Designing a minibinder against holo-[acyl-carrier-protein] synthase

The target is holo-[acyl-carrier-protein] synthase from Hyphomicrobiales: MLLIGIGLDLVEIPQFRALYALDDIVVLGRVFSPFELGEAANSTSQIDRLAGRFAAKEAVLKVLGGLQQGTAMTEIEIRASAGQPTIHLSGQAALRAKEMQIKSWLLSITHTQNAAAAVVIASG

The starting binder has 63 residues: MKKKVGYVFKLNKKEKRIKEVKIVELDGVKFIFDGVEYTVPDEVAEFEHDGKEYAVMAYEEDV

Modelled complex:
């Protein structure tokens, strides 16, 4: 297993809340897929859940070299269907990861009262 | 093969919360919610049904 990249991001939750109103689905949909919003909708702390996923998406982007032509944030989905969060790529994000020979991802998300942080490791 | 569906969320703008209600089948930009036809012309739309606010988001699923 070869280390290809490490990404880290920290999100200030009060700032995230000010930018992403939970009742403004158009704005949320520019960043989160309907699948991600559906999982967050079942959470008692919807904004914290989304802030953590936003940090994870940004950490992934740091590994991929940022948003490329035609890449959308929704192409980087963070799913937690079986407990631990996992990274699911589609579209141009998936093509970029394939070009970089990334075969697996590790992801960890943590929160404080005022911040969410995520670290990702891409391996080939 | 991909299939286009609509995720419908109920919006509580006062409490700033969302709730997933159901996933509907899309025929182009059209869908049926509780017997009434609505549209989602640009991947996401808000609509009112029975005095309550909802949103629908188009999504492609692998079938």
């Amino acid at each position: 297993m070869l280390l290809i990249g490490i990404g880290l991001d920290l999100v200030e939750i009060p700032q995230f809340r000010a930018l992403y109103a939970l009742d403004d689905i158009v704005v949320l949909g520019r960043v989160f897929s309907p699948f991600e919003l559906g999982e967050a909708a079942n959470s008692t702390s919807q904004i914290d859940r989304l802030a953590g996923r936003f940090a994870a998406k940004e950490a992934v982007l740091k590994v991929l070299g940022g948003l490329q032509q035609g890449t959308a944030m929704t192409e980087i989905e963070i799913r937690a269907s079986a407990g631990q969060p996992t990274i699911h790529l589609s579209g141009q994000a998936a093509l970029r990861a394939k070009e970089m020979q990334i075969k697996s991802w590790l992801l960890s998300i943590t929160h404080t009262q005022n911040a969410a942080a995520a670290v990702v490791i891409a391996s080939g | 093969m991909k299939k286009k569906v609509g995720y419908v969320f109920k919006l509580n703008k006062k409490e700033k919360r969302i709730k997933e209600v159901k996933i509907v089948e899309l025929d182009g930009v059209k869908f049926i919610f509780d017997g009434v036809e609505y549209t989602v012309p640009d991947e996401v739309a808000e609509f009112e049904h029975d005095g309550k606010e909802y949103a629908v988001m188009a999504y492609e699923e692998d079938v």

The site is largely helical. Target residues Ile25, Pro34, Phe35 and Leu37 offer a nonpolar surface, bordered by loops at Leu22 to Asp24 and Ser43 to Thr44 and by a strand carrying Glu77 and Arg79. The binder meets it mainly with its strands. All structures and outcomes here are computed predictions, untested by experiment.

Problem: Is binding impaired by Y7M in the starting binder?

Solution: Yes, predicted binding is impaired. Tyr7, on the binder's first strand, rests against target Pro34, and with methionine the binder cannot be placed reliably. A flat ring probably covers proline better than a flexible chain does. The starting design remains the running best.

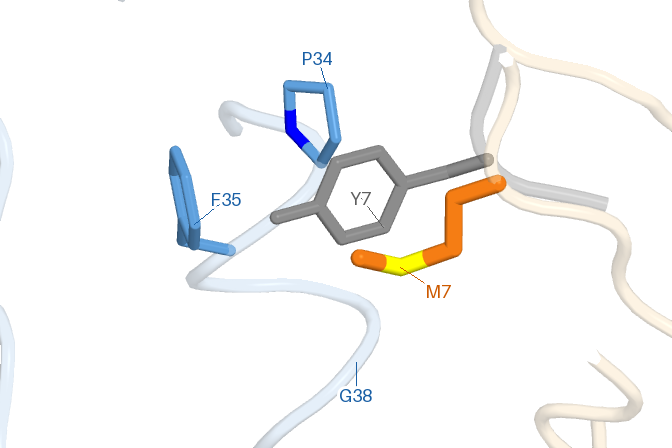
Y7M near target Pro34 and Phe35, with the old side chain gray, the new one orange and target residues blue. Only one of the repeated predictions is pictured each time, with dashes for its possible hydrogen bonds; the text counts only contacts that most of the models share.

Problem: Characterise the effect of I18L on binding.

Solution: Favourable: modelled binding improves, and this variant becomes the running best. On the second strand, leucine keeps isoleucine's contact with target Ala41 and backbone hydrogen bond to Gln46, and also reaches Ile25 and Leu37. Branching farther from the backbone seems to fit this nonpolar patch better.

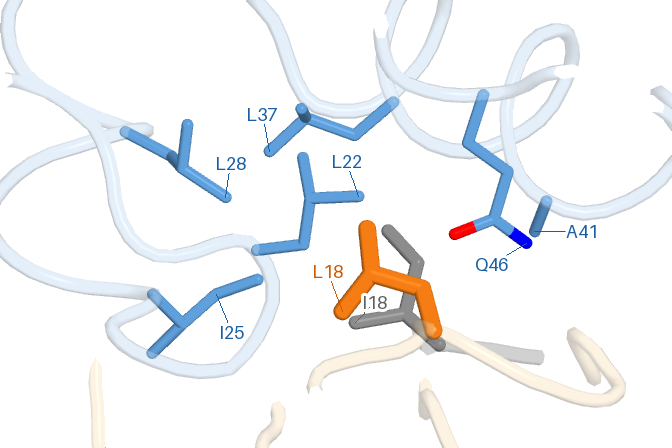
I18L among target Ile25, Leu37, Ala41 and Gln46.

Problem: Is F9S/A55K/M57R a gain-of-affinity change?

Solution: No, predicted affinity falls sharply. Binder Phe9, Ala55 and Met57 together cover target Ile25, Pro34 and Leu37, and no dependable complex emerges once they are replaced. Removing a ring and pushing charges onto a greasy surface are both likely costs.

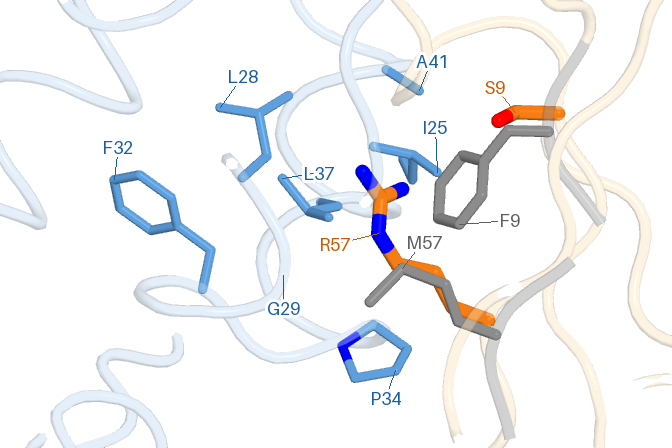
M57R and F9S, overlaid on the earlier pose, near target Ile25, Pro34 and Leu37.

Problem: Does R17S/V21N/M57I impair binding?

Solution: Yes, binding is expected to weaken. In the running best, Arg17 meets target Gln46, Val21 meets target Gly38, and Met57 spans the nonpolar patch. The variant's placement is uncertain, so contacts cannot show which mutation is responsible.

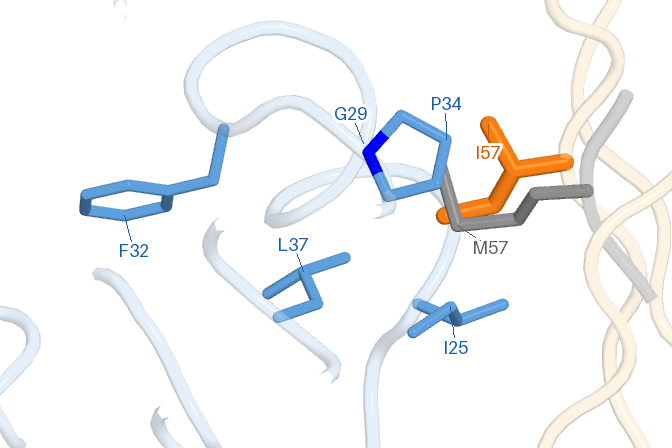
M57I beside target Ile25, Pro34 and Leu37.

Problem: Characterise the effect of Y7I/R17H/Y59D.

Solution: Strongly unfavourable: computed binding suffers, with no trustworthy docked arrangement. Both binder tyrosines lie against target Pro34 and Phe35 beforehand, and Tyr59 hydrogen bonds to target Glu77 and Arg79. A short aspartate may lose that packing and repel Glu77, though its effect is not isolated.

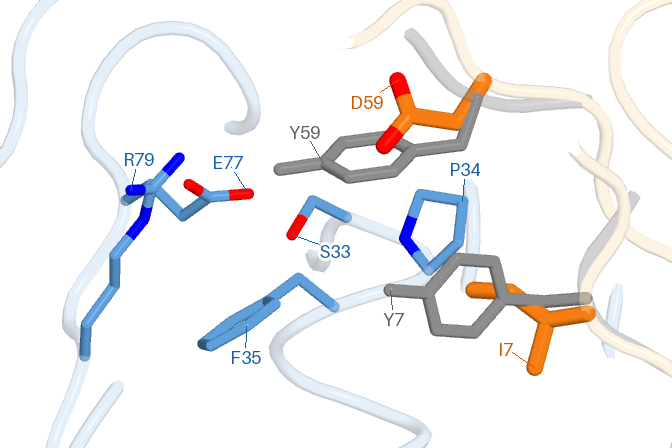
Y59D and Y7I, overlaid on the earlier pose, near target Pro34, Phe35, Glu77 and Arg79.

Problem: Does L11Y/A55G bring a gain in affinity?

Solution: Yes, predicted affinity improves, and both mutations are kept. On the first strand, Leu11 only grazes target Asp23, whereas tyrosine settles against Leu22 and Asp23, apparently thanks to its longer reach. Binder Gly55 gives up most of alanine's contact with target Ile25, while binder Arg17 gains hydrogen bonds to the target backbone at Ala41 and Thr44.

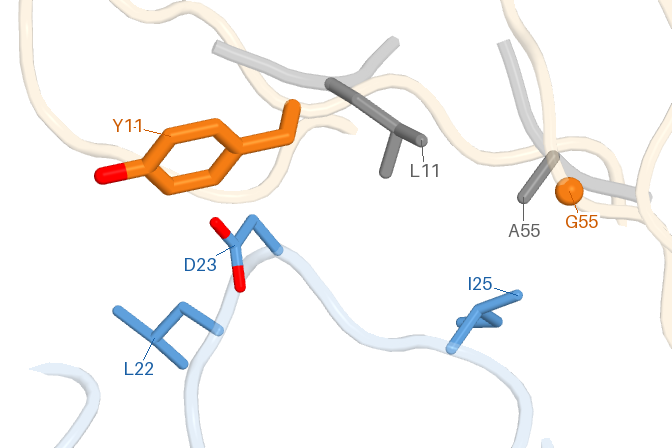
L11Y and A55G with target Leu22, Asp23 and Ile25.

Problem: Is binding impaired by E20L/V44P/Y59R?

Solution: Not at all; modelled binding is enhanced, and all three carry forward. On the sixth strand, Arg59 still lies along target Pro34 and Phe35, and trades tyrosine's hydrogen bonds for a salt bridge to Glu77, despite the target's positive Arg79 nearby. Binder loop position 44 shifts from target Ile25 and Val26 to Gly29, and position 20 stays peripheral. The salt bridge may help, but the credit cannot be divided.

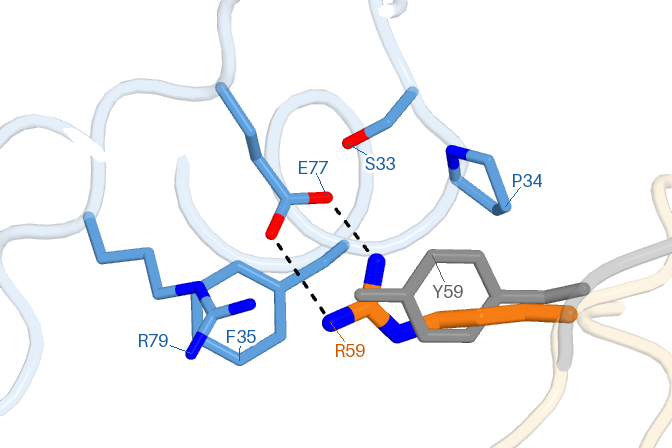
Y59R with target Pro34, Phe35, Glu77 and Arg79.

Problem: Characterise the effect of V29D/V36K/A45I.

Solution: Favourable: predicted binding improves, giving a new running best. Binder positions 29 and 36 make no lasting contact before or after, and Ile45 merely brushes target Ile25 and Val26. The contacts do not explain this gain.

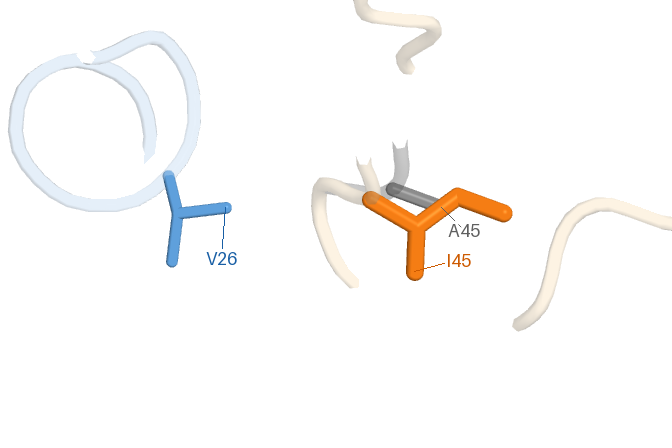
A45I near target Val26.

Problem: Is F9I/Y11W/L18M a gain-of-affinity change?

Solution: No, computed affinity drops steeply, and the binder's position becomes uncertain. Beforehand, Phe9 covers target Ile25, Leu37 and Gly38, Tyr11 meets the target's Leu22 loop, and Leu18 bonds through its backbone to target Gln46. The replacements are all hydrophobic, which suggests that shape matters too.

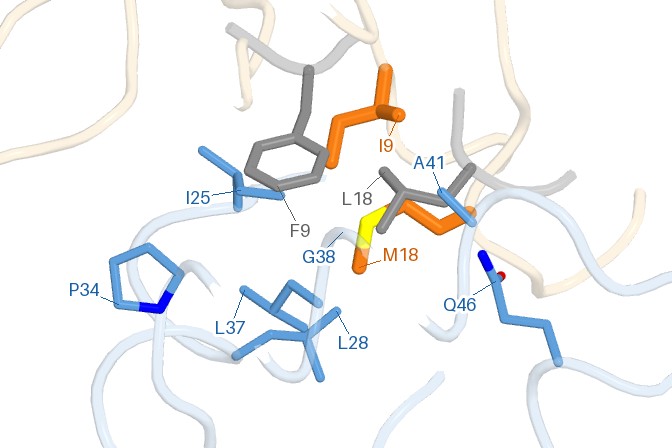
L18M and F9I among target Ile25, Leu37, Gly38 and Gln46.

Problem: Does the reversion Y11L impair binding?

Solution: Yes, predicted binding weakens. Leucine loses the ring's hold on target Leu22 and Asp23, and binder Arg17 loses its bond to target Ala41. A new salt bridge from binder Lys13 to target Asp23 does not compensate. This isolates a benefit of Tyr11, which stays.

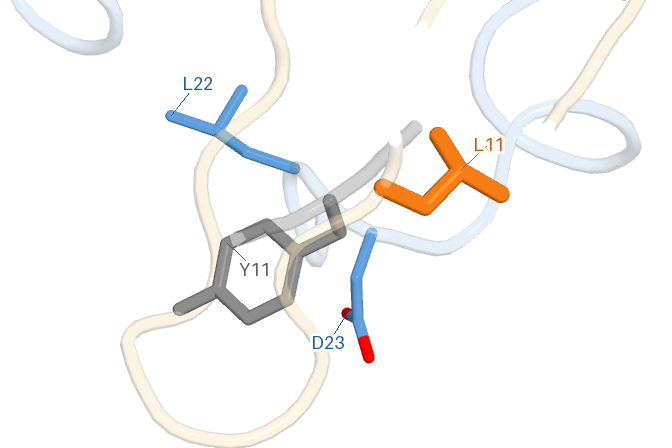
Y11L beside target Leu22 and Asp23.

Problem: Characterise the effect of Y11L/P44R/R59A.

Solution: Very unfavourable: modelled binding suffers badly. Leu11 again loosens contact with the target loop, Arg44 still meets target Gly29, and Ala59 keeps target Pro34 but loses Phe35 and the Glu77 salt bridge. The loss exceeds that of Y11L alone, implicating one or both added mutations.

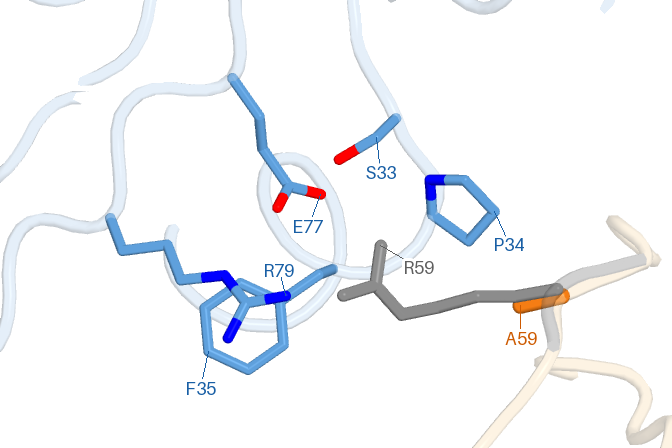
R59A with target Pro34, Phe35 and Glu77.

Problem: Does Y7R/F9T/R59Y bring a gain in affinity?

Solution: No, expected affinity is greatly reduced, and no reliable complex results. Tyrosine at binder position 59 cannot form the salt bridge, but earlier designs tolerate it. Suspicion therefore falls more on removing the first-strand rings that cover target Pro34, Phe35 and Leu37.

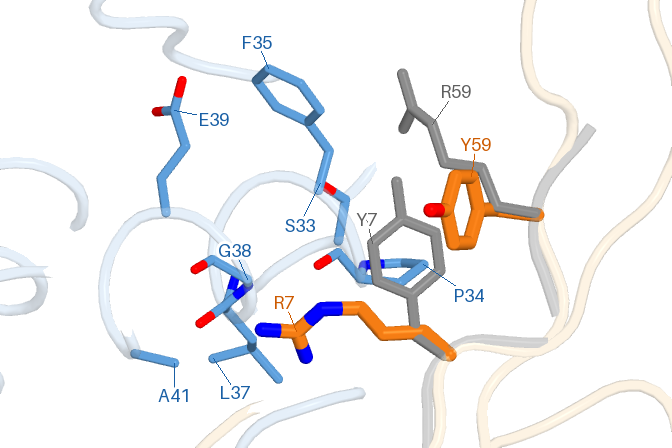
R59Y and Y7R, overlaid on the earlier pose, near target Pro34, Phe35 and Leu37.

Problem: Is binding impaired by P44Y?

Solution: Yes, predicted binding is severely impaired. Tyrosine keeps target Gly29 and adds Val26, while binder Arg17 loses its bond to target Ser43. These contacts hardly account for so large a loss; perhaps the binder loop prefers a compact residue that restricts its backbone.

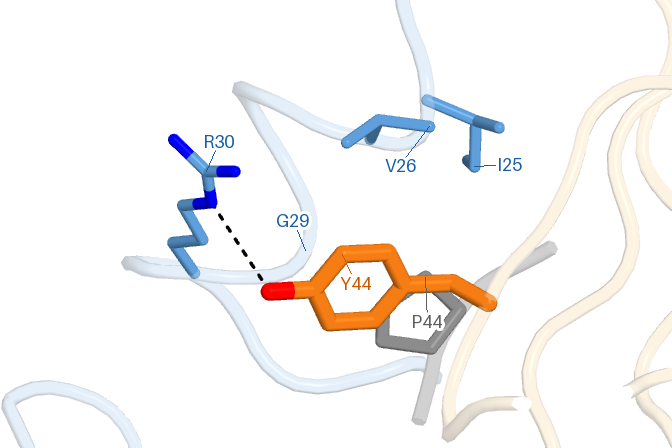
P44Y near target Val26 and Gly29.

Problem: Characterise the effect of R17A/K19L/A58M.

Solution: Strongly unfavourable: computed binding suffers. Alanine cannot make Arg17's hydrogen bonds to the target backbone at Ala41, Ser43 and Thr44, the likeliest cause, though not an isolated one. Binder Leu18 and Leu19 gain contacts with target Asn42, and binder position 58 remains marginal.

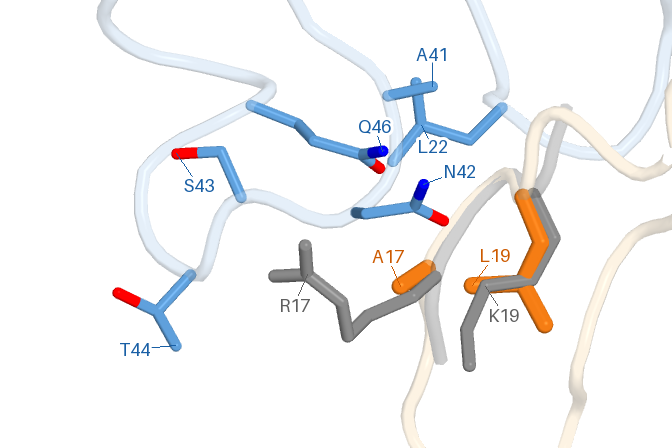
R17A and K19L along target Ala41, Asn42, Ser43 and Thr44.

Problem: Is K19Y a gain-of-affinity mutation?

Solution: No, predicted affinity is about the same, and the running best stands. Both side chains only skim target Ala41, so this second-strand position seems to contribute little.

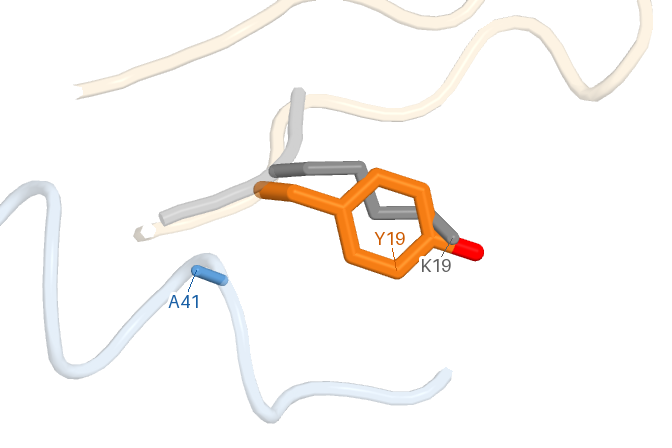
K19Y beside target Ala41.

Problem: Does Y7M impair binding in the present running best?

Solution: Yes, modelled binding is greatly impaired. The ring against target Pro34 and Phe35 is removed, and again the binder finds no convincing placement. The intervening gains apparently cannot stand in for Tyr7.

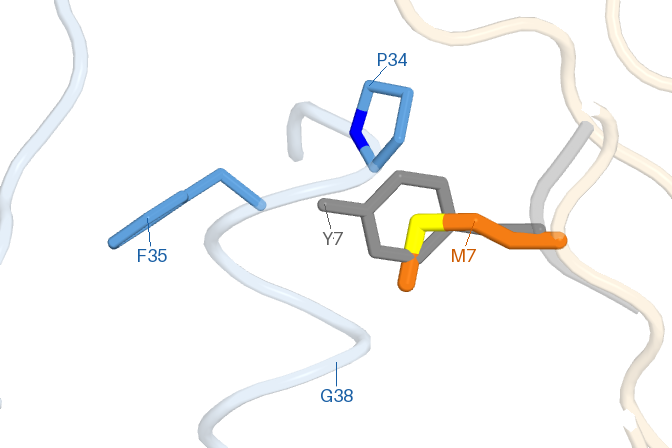
Y7M near target Pro34, Phe35 and Gly38.

Problem: Characterise the effect of K4L/P44Y/M57F.

Solution: Unfavourable: predicted binding suffers. Binder Phe57 keeps target Ile25, Gly29 and Pro34 but loses Ser33 and Leu37, while binder Leu4 and Tyr44 make no persistent contact. Flexible methionine may follow this surface better, although P44Y is harmful alone and could explain the loss.

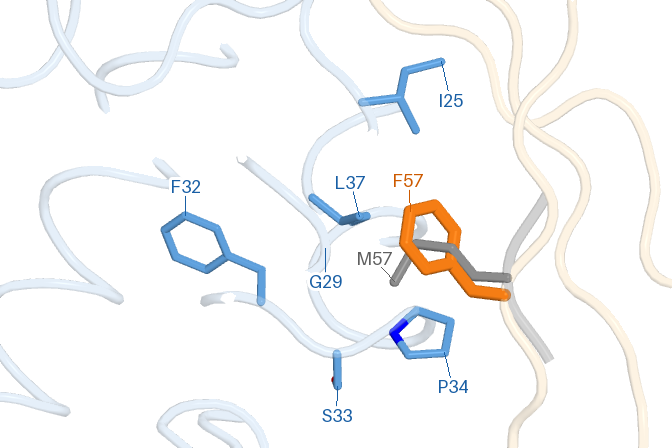
M57F among target Ile25, Gly29, Ser33, Pro34 and Leu37.

The best design overall carries L11Y/I18L/E20L/V29D/V36K/V44P/A45I/A55G/Y59R and is predicted to bind far better than the start, with a confidently modelled interface: MKKKVGYVFKYNKKEKRLKLVKIVELDGDKFIFDGKEYTVPDEPIEFEHDGKEYGVMAREEDV

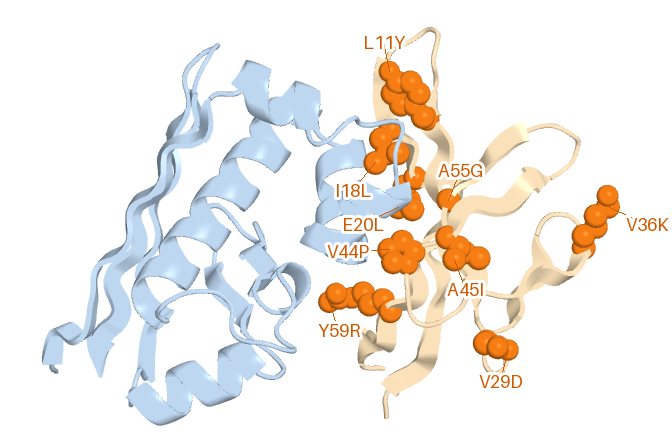
The final complex, with the target pale blue, the binder pale orange and side chains that differ from the start as orange spheres.

The predictions favour aromatic rings along the binder's first strand: Tyr7 over target Pro34 and Phe35, Phe9 over target Ile25, Leu37 and Gly38, and Tyr11 against target Leu22 and Asp23. Single mutations support both tyrosines, and also leucine over isoleucine at binder position 18, although its main final contact is a backbone bond to target Gln46.

With less direct evidence, they favour a flexible, nonpolar Met57 on the central patch, Arg17 to hydrogen bond with the target backbone, and Arg59 to pair with target Glu77. Compact Pro44 suits the binder loop. They disfavour a bulky ring in that loop, loss of the first-strand aromatics, charges on the nonpolar patch, and short replacements for either arginine.